This target is a retrotransposon gag domain-containing protein from the rust fungus Austropuccinia psidii MF-1, and the sequence shown may be only one domain of it. Gag proteins are best known for building the particles that package retroelement RNA.

Target sequence: MDIQNESLSSEKEALKQLPEPSSWPKFSRTGEYDHMELIDYIYGLFIYVPSISDYWITARLNKAFKGHASIWYTKMKQIHGRRNWPWWKSEIIKEDSKGTWI

The site is mostly helical. One stretch supplies H35, M36, E37, I39, D40, Y41, Y43, G44, F46 and I47, another supplies K89 and I93, and P50 sits in a loop. Much of this surface is greasy or aromatic, with acidic E37 and D40 and basic K89 set among it.

The binder is a nanobody of 113 residues, numbered here straight along the chain rather than by an antibody scheme.

Starting binder: QVQLQESGGGLVQAGGSLRLSCAASGNISRIYPMGWYRQAPGKEREFVAAITRFGRTRYADSVKGRFTISRDNAKNTVYLQMNSLKPEDTAVYYCASDFGEYWGQGTQVTVSS

Folding the sequences together gives this model.
Amino acid sequence: MDIQNESLSSEKEALKQLPEPSSWPKFSRTGEYDHMELIDYIYGLFIYVPSISDYWITARLNKAFKGHASIWYTKMKQIHGRRNWPWWKSEIIKEDSKGTWI
Amino acid sequence: QVQLQESGGGLVQAGGSLRLSCAASGNISRIYPMGWYRQAPGKEREFVAAITRFGRTRYADSVKGRFTISRDNAKNTVYLQMNSLKPEDTAVYYCASDFGEYWGQGTQVTVSS
Repeated sequence: MDIQNESLSSEKEALKQLPEPSSWPKFSRTGEYDHMELIDYIYGLFIYVPSISDYWITARLNKAFKGHASIWYTKMKQIHGRRNWPWWKSEIIKEDSKGTWI
Repeated sequence: QVQLQESGGGLVQAGGSLRLSCAASGNISRIYPMGWYRQAPGKEREFVAAITRFGRTRYADSVKGRFTISRDNAKNTVYLQMNSLKPEDTAVYYCASDFGEYWGQGTQVTVSS
């Protein structure tokens, strides 16, 4: 099904166009879905629904992680609180370069 | 320095085609979405198309089905294939990275009737 490229009139209508967060691909570092593909998927949500708030996506970002990466995400959110997507993108890149994700 | 350089603009008759290119150089991150925007005289700059590093795309309704955005990551270049051009497509077309954090100089597209 092609991603709809129409002008959107409200955030509610825009949100119906996104995949349910529970269905988002989940990154765990172990497998072919790597951190760059995770970042690309999140950017895909933003370009698909340009009216969507940064917070709507970042508040649900836990749905994009599993395994040790989910543990890392939970600790980072607990320590740093609410952060925007550019911050999370930067931290994802940093953590992958360390090779730890623990 | 980061530079985005557009090429491929020109004059074309209605119904014709053009292919725009945007070459990125400098420190620009290849992870950023890339896109095309356009601005007609007296109008605000408007979104045309965007593409992520791995090929997820979006188009403005006015160009859907006629324009195709594509990306060559090895060359760090984004393309806009414009088919079935209309006089209403006349504008300066701008390449942008990361939702307009970085802009090119623009290339003129003029569609005559």

At the start, the binder's I31 and P33 in CDR1 lie against the target's helices. In CDR2, T52 and R56 bond to the target's D40, while F99 in CDR3 nestles among Y43, F46 and I47. Every structure and every binding effect here is computed, not measured, and may be mistaken.

If you have time, could you check whether Y32L, in CDR1, gives the target a stronger partner than the starting binder?

Yes, a stronger partner, by prediction. Y32 only grazes the target's Y43 and K89, and L32 does much the same, so the contacts don't explain the gain. What changes is chemical character: an aromatic side chain with a hydroxyl gives way to a smaller, purely greasy one. L32 is carried into the current lead.

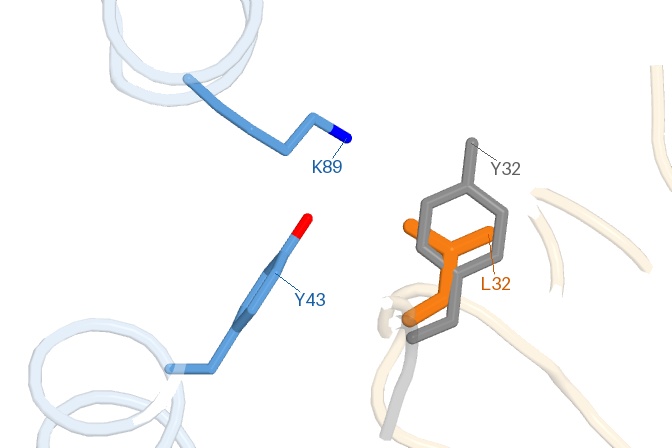
Close-up of Y32L, with the old side chain in gray, the new one in orange and the target's Y43 and K89 in blue. The close-ups each come from a single predicted structure, whose polar contacts are dashed; only those that persist from model to model count as bonds in the text.

Categorise L32F, a mutation at the same CDR1 position: affinity-enhancing, affinity-reducing or affinity-neutral?

Affinity-neutral, as modelled. F32 reaches far more of the target than L32 does, touching M36, I39, D40, Y43 and K89. Elsewhere, the binder's T52 loses its contact with Y43. The larger ring probably finds more surface without finding a better fit overall. The current lead keeps L32.

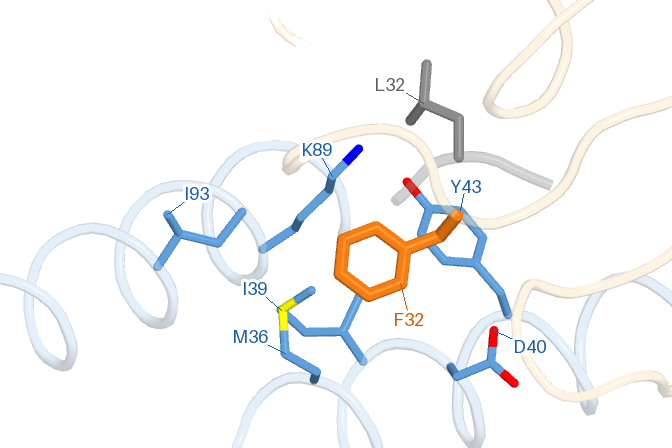
Close-up of L32F, drawn with the target's M36, I39, D40, Y43, K89 and I93.

Does the double variant R30S and F54L, one mutation in CDR1 and one in CDR2, hurt the binder's binding?

No, it is predicted to help. Residue 30 has no steady contact with the target before or after. At 54, the backbone hydrogen bond to D40 survives, as does the packing against E37 and D40. The smaller leucine gives up M36, which the neighbouring R53 now covers. The two mutations arrive together, so neither can claim the credit. Both S30 and L54 join the current lead.

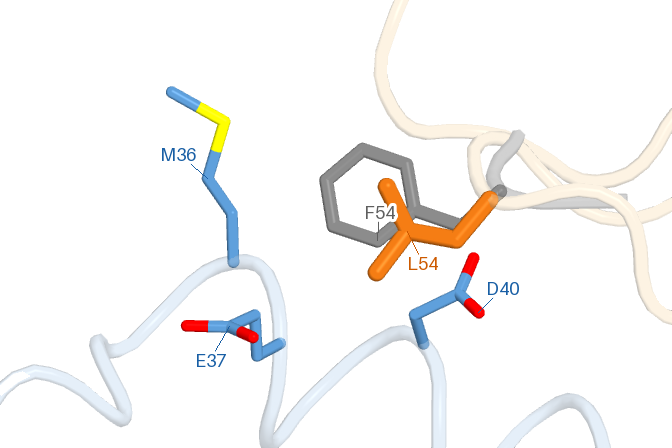
Close-up of F54L, drawn with the target's M36, E37 and D40.

Is P33G, in CDR1, an upgrade?

No, a downgrade, and a large one by prediction. In the current lead, P33 rests against the target's Y43. With G33, the model no longer settles on a trustworthy placement of the binder, so there are no new contacts to read. A likely reason is that glycine has no side chain to offer the tyrosine. P33 stays.

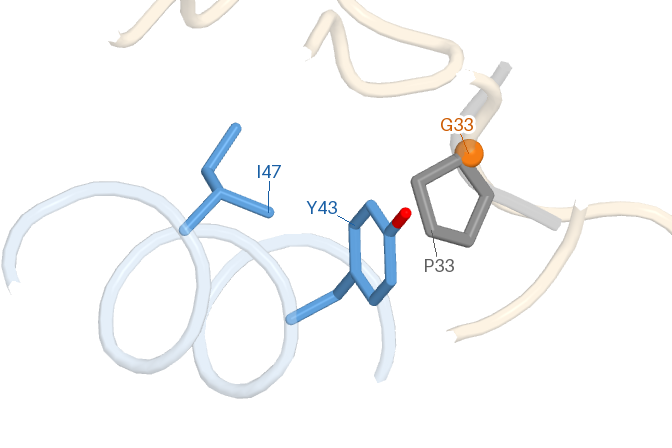
Close-up of P33G, drawn with the target's Y43 and I47.

Does pairing T52I with R58K, both in CDR2, make this binder a weaker binder of the target?

Yes, much weaker, according to the model, which again finds no dependable pose. Before the change, T52 hydrogen-bonds to D40 and sits against Y43 and I47, while R58 covers I47 and P50. Isoleucine has no polar group with which to replace the bond to D40, which may be part of the trouble. The pair can't be split on this evidence, and the current lead keeps both original residues.

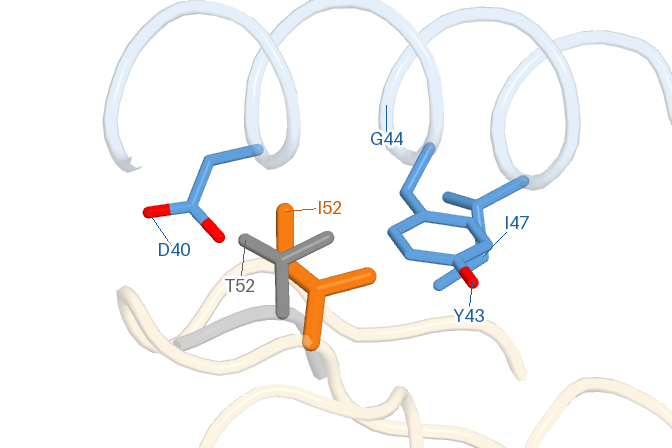
Close-up of T52I, drawn with the target's D40, Y43, G44 and I47.

Can you tell me, please, whether binding to the target gets worse or better with the L54E variant, in CDR2?

Worse, most likely, as the model sees it. L54 lies against E37 and D40 and makes a backbone hydrogen bond to D40. E54 keeps that bond but loses its contact with E37, and its negative charge now sits close to the negative D40. Repulsion between like charges is the probable cause. T52 also loses its hydrogen bond to D40 in this model. L54 remains.

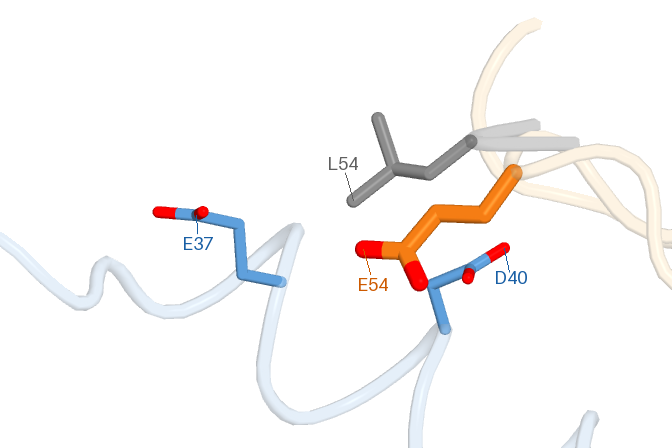
Close-up of L54E, drawn with the target's E37 and D40.

If you have a moment, could you check whether R58M, in CDR2, gives the target a stronger partner than the current lead?

No, a weaker one, by prediction. R58 touches the target's I47 and P50. M58 still reaches I47 but exchanges P50 for Y48. The number of neighbours hardly changes, so the contacts explain little. Perhaps the uncharged methionine is simply less suited to this edge of the site than the long, charged arginine. R58 stays.

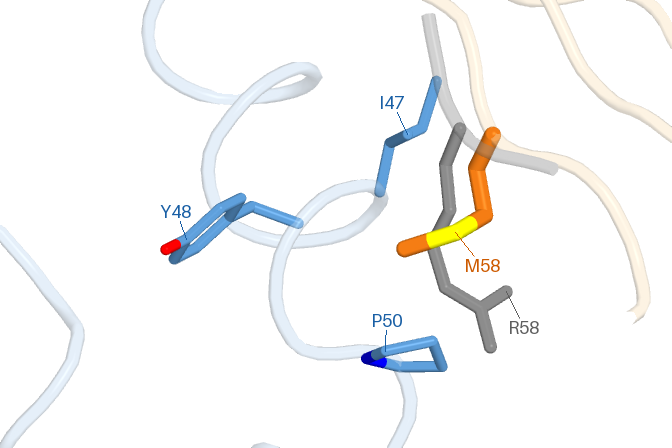
Close-up of R58M, drawn with the target's I47, Y48 and P50.

Categorise the variant that joins I31W in CDR1 to F99A in CDR3: affinity-enhancing, affinity-reducing or affinity-neutral?

Affinity-neutral, on the computed ranking. W31 keeps the contacts of I31 with M36 and I93 and adds I39. A99, by contrast, has no steady contact, where F99 had lain against Y43, F46 and I47. One reading is that a gain in CDR1 offsets a loss in CDR3, but the pair alone can't prove it. Neither mutation is adopted.

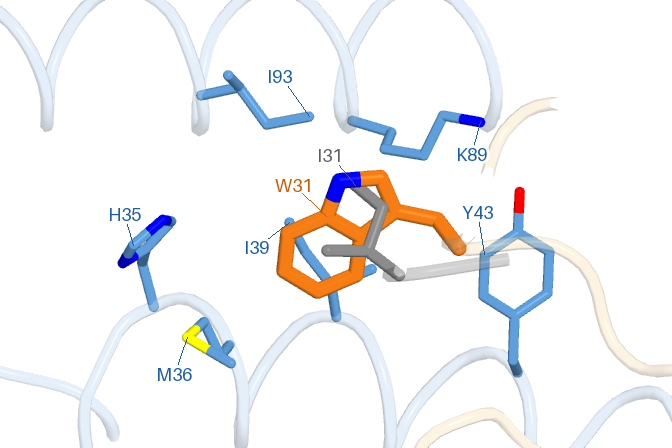
Close-up of I31W, drawn with the target's H35, M36, I39, Y43, K89 and I93.

Does L54M, in CDR2, hurt the binder's binding?

No, predicted binding is essentially unchanged. M54 does everything L54 does: it lies against E37 and D40 and keeps the backbone hydrogen bond to D40. Both side chains are greasy and similar in size, which probably makes them interchangeable here. The current lead keeps L54.

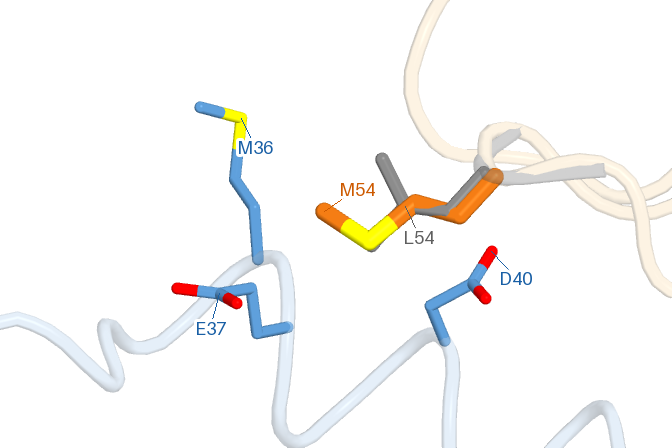
Close-up of L54M, drawn with the target's M36, E37 and D40.

Is L54V, at the same CDR2 position, an upgrade?

No, a predicted downgrade. V54 holds on to the backbone hydrogen bond and to its contact with D40, but no longer reaches E37. Valine is greasy like leucine but smaller, so the likely problem is lost reach, not the wrong polarity. L54 stays in place.

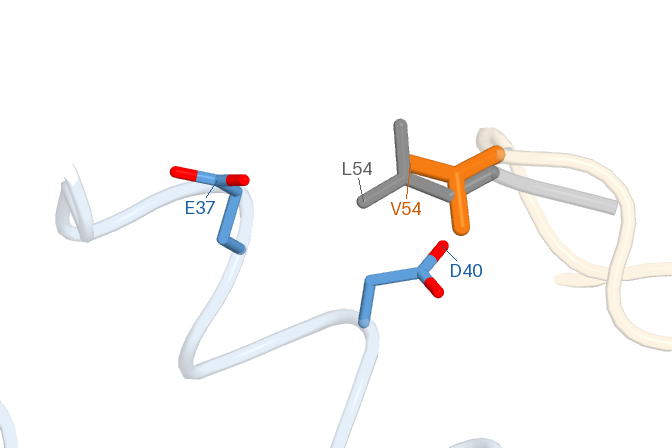
Close-up of L54V, drawn with the target's E37 and D40.

Does T52R, in CDR2, make this binder a weaker binder of the target?

Yes, much weaker, in the model's estimate. T52 hydrogen-bonds to D40 and sits against Y43 and I47, but with R52 no reliable pose emerges. Arginine's positive charge might look attractive beside the acidic D40, so charge alone is a poor guide here. The side chain is also far larger than threonine's, and bulk is the likelier obstacle. T52 is retained.

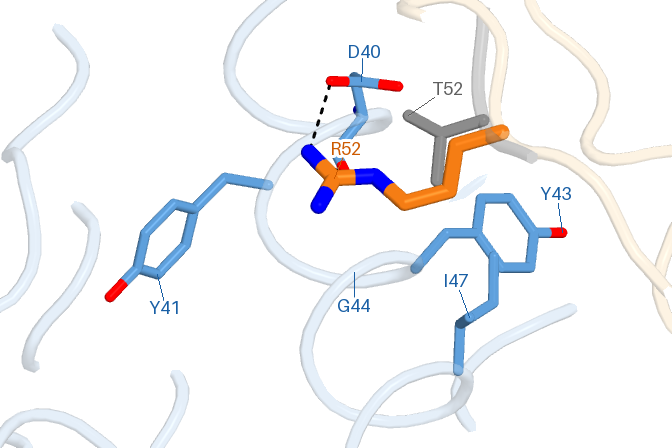
Close-up of T52R, drawn with the target's D40, Y41, Y43, G44 and I47.

Can you tell me, please, whether binding gets worse or better when R58F in CDR2 is combined with F99R in CDR3?

Worse, most likely, and by a wide margin. The whole binder shifts on the target. F58 now meets Y41, G44 and Y48, while R99 keeps only F46 from the old greasy cluster. R99 also forms a salt bridge with D54 and a hydrogen bond to the backbone of I52, both on the target. Those new polar links evidently don't make up for what the shift costs, including T52's contacts with Y43 and I47. The blame can't be divided between the two mutations, and neither is kept.

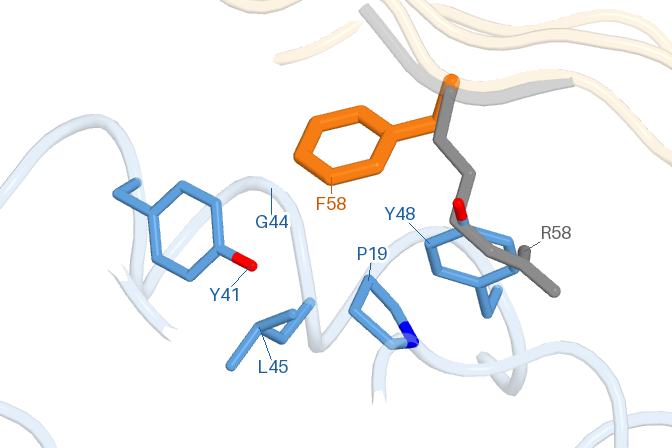
Close-up of R58F, with the old binder laid onto the new pose and the target's P19, Y41, G44, L45 and Y48 drawn.

Could you check, if time allows, whether I31Y, in CDR1, gives the target a stronger partner than the current lead?

Yes, a stronger partner, by prediction. I31 touches M36 and I93. Y31 keeps both, adds H35 and I39, and forms a hydrogen bond to H35. Tyrosine probably suits this spot because it offers both a broad aromatic face and a polar group. Y31 enters the current lead, alongside S30, L32 and L54.

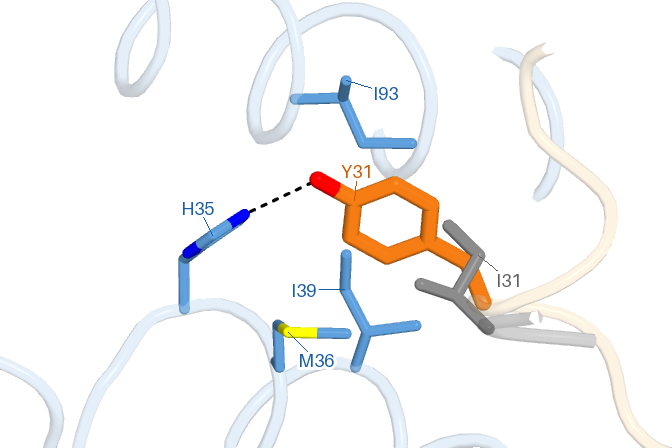
Close-up of I31Y, drawn with the target's H35, M36, I39 and I93.

Categorise R53Y, in CDR2: affinity-enhancing, affinity-reducing or affinity-neutral?

Affinity-neutral, as computed. R53 and Y53 do the same work, lying against M36 and making a backbone hydrogen bond to D40. That bond doesn't depend on the side chain's own chemistry, which may be why the swap is tolerated. Small gains and losses appear elsewhere, among them the loss of D98's hydrogen bond to Y43. The current lead keeps R53.

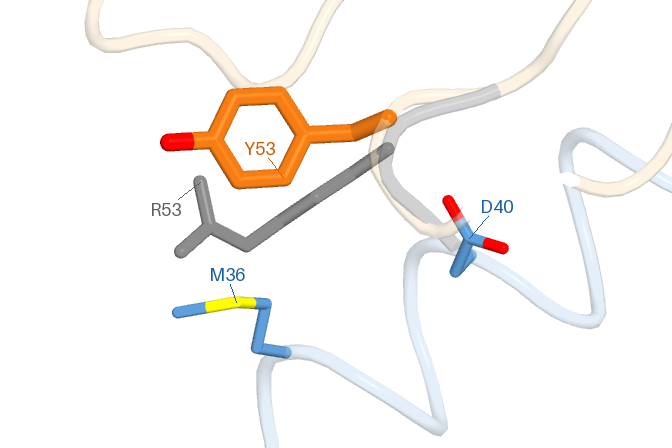
Close-up of R53Y, drawn with the target's M36 and D40.

Does L32Y, in CDR1, hurt the binder's binding?

Yes, it is predicted to hurt. L32 rests against K89, whereas Y32 merely brushes K89 and Y43. The binder's D98 also loses its salt bridge with K89 and its packing against Y43. Phenylalanine was level with leucine here in an earlier lead, so an aromatic ring alone need not be the problem. Tyrosine's added hydroxyl is a reasonable suspect. L32 stays.

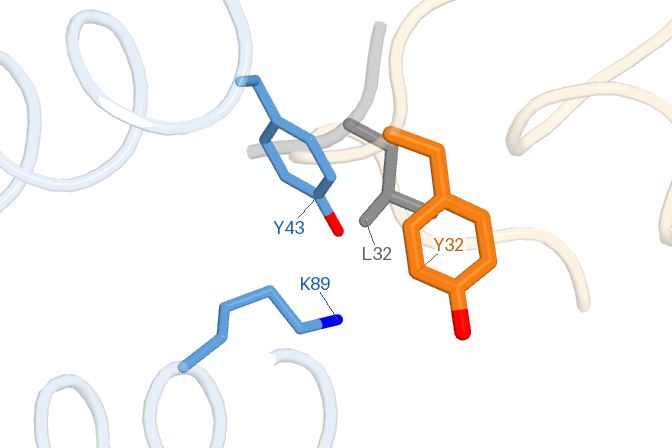
Close-up of L32Y, drawn with the target's Y43 and K89.

Is A50K, in CDR2, an upgrade?

No, a downgrade, and a large one by prediction. A50 has only a glancing contact with I47, and K50 actually makes a fuller one. The contact list therefore doesn't explain the drop. A plausible inference is that a long, charged side chain is unwelcome beside a greasy isoleucine. A50 is kept.

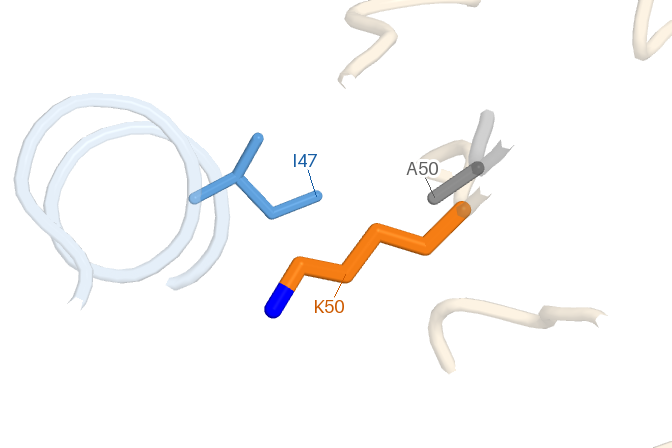
Close-up of A50K, drawn with the target's I47.

Does F99W, in CDR3, make this binder a weaker binder of the target?

Yes, weaker, according to the model. F99 meets Y43, F46 and I47, while W99 keeps F46 and I47 but loses Y43. Both residues are aromatic, so the larger size of tryptophan is the likelier issue. F99 stays.

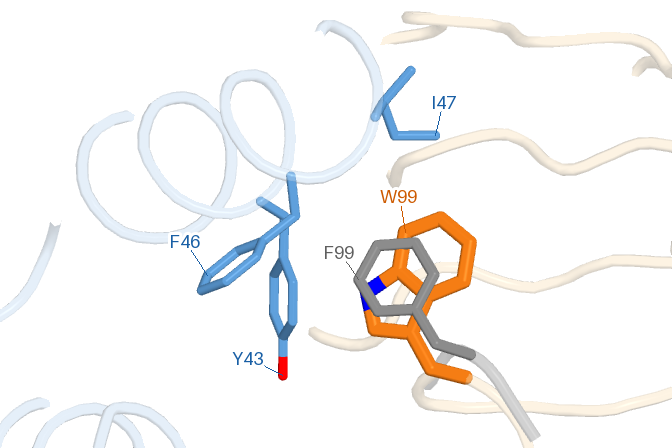
Close-up of F99W, drawn with the target's Y43, F46 and I47.

Can you tell me, please, whether binding gets worse or better when R53Y and G55P, both in CDR2, are made together?

Worse, most likely, and by a large amount. Y53 keeps its backbone hydrogen bond to D40 but loses M36. Residue 55 has no steady contact before or after, yet Y31 in CDR1 loses its hydrogen bond to H35 and its packing against H35 and I39. R53Y alone is neutral in the same lead, so suspicion falls on G55P, either by itself or in combination. Proline is more rigid than glycine, which may disturb the loop. Neither mutation is carried forward.

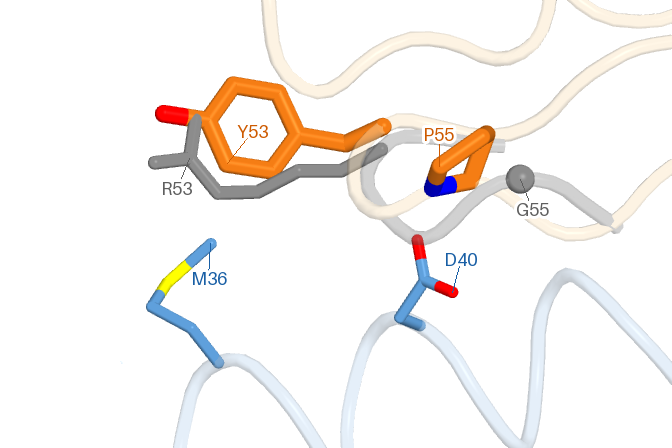
Close-up of R53Y and G55P, drawn with the target's M36 and D40.

The best design overall is therefore the lead completed by I31Y. It carries R30S, I31Y, Y32L and F54L, and is predicted to bind far better than the starting binder.

Final binder: QVQLQESGGGLVQAGGSLRLSCAASGNISSYLPMGWYRQAPGKEREFVAAITRLGRTRYADSVKGRFTISRDNAKNTVYLQMNSLKPEDTAVYYCASDFGEYWGQGTQVTVSS

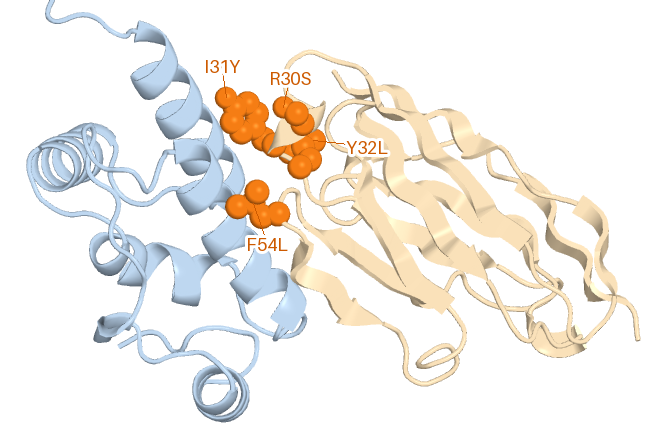
The whole final complex, with the target in pale blue, the binder in pale orange and the side chains that differ from the start as orange spheres.

So what does this target want from a binder? In CDR1, the predictions favor tyrosine at 31, where it can meet H35, M36, I39 and I93. Tryptophan there is only level, and was tried only alongside the loss of F99. At 32 they favor a greasy side chain, leucine or phenylalanine, over tyrosine. At 33 they favor proline against Y43, and glycine is best avoided.

In CDR2, residue 52 should be small and polar, like threonine, to serve D40 while fitting beside Y43 and I47. Arginine fails there, and isoleucine fails in company with R58K. Residue 54 suits leucine or methionine, while valine appears too small and glutamate brings the wrong charge near D40. Position 53 accepts arginine or tyrosine. Position 50 is best left as a small alanine rather than lysine, and G55 is best not exchanged for proline. Arginine is favored over methionine at 58, while lysine and phenylalanine were tried there only with other mutations. R56, with its salt bridge to D40, was never varied, so its importance is inferred from contacts alone.

In CDR3, the predictions favor phenylalanine at 99, set among Y43, F46 and I47. Tryptophan is weaker, and arginine does badly in a double variant. Alanine holds level only when paired with I31W, so it isn't shown to be safe by itself. D98 was also never varied, but its links to Y43 and K89 make it worth preserving.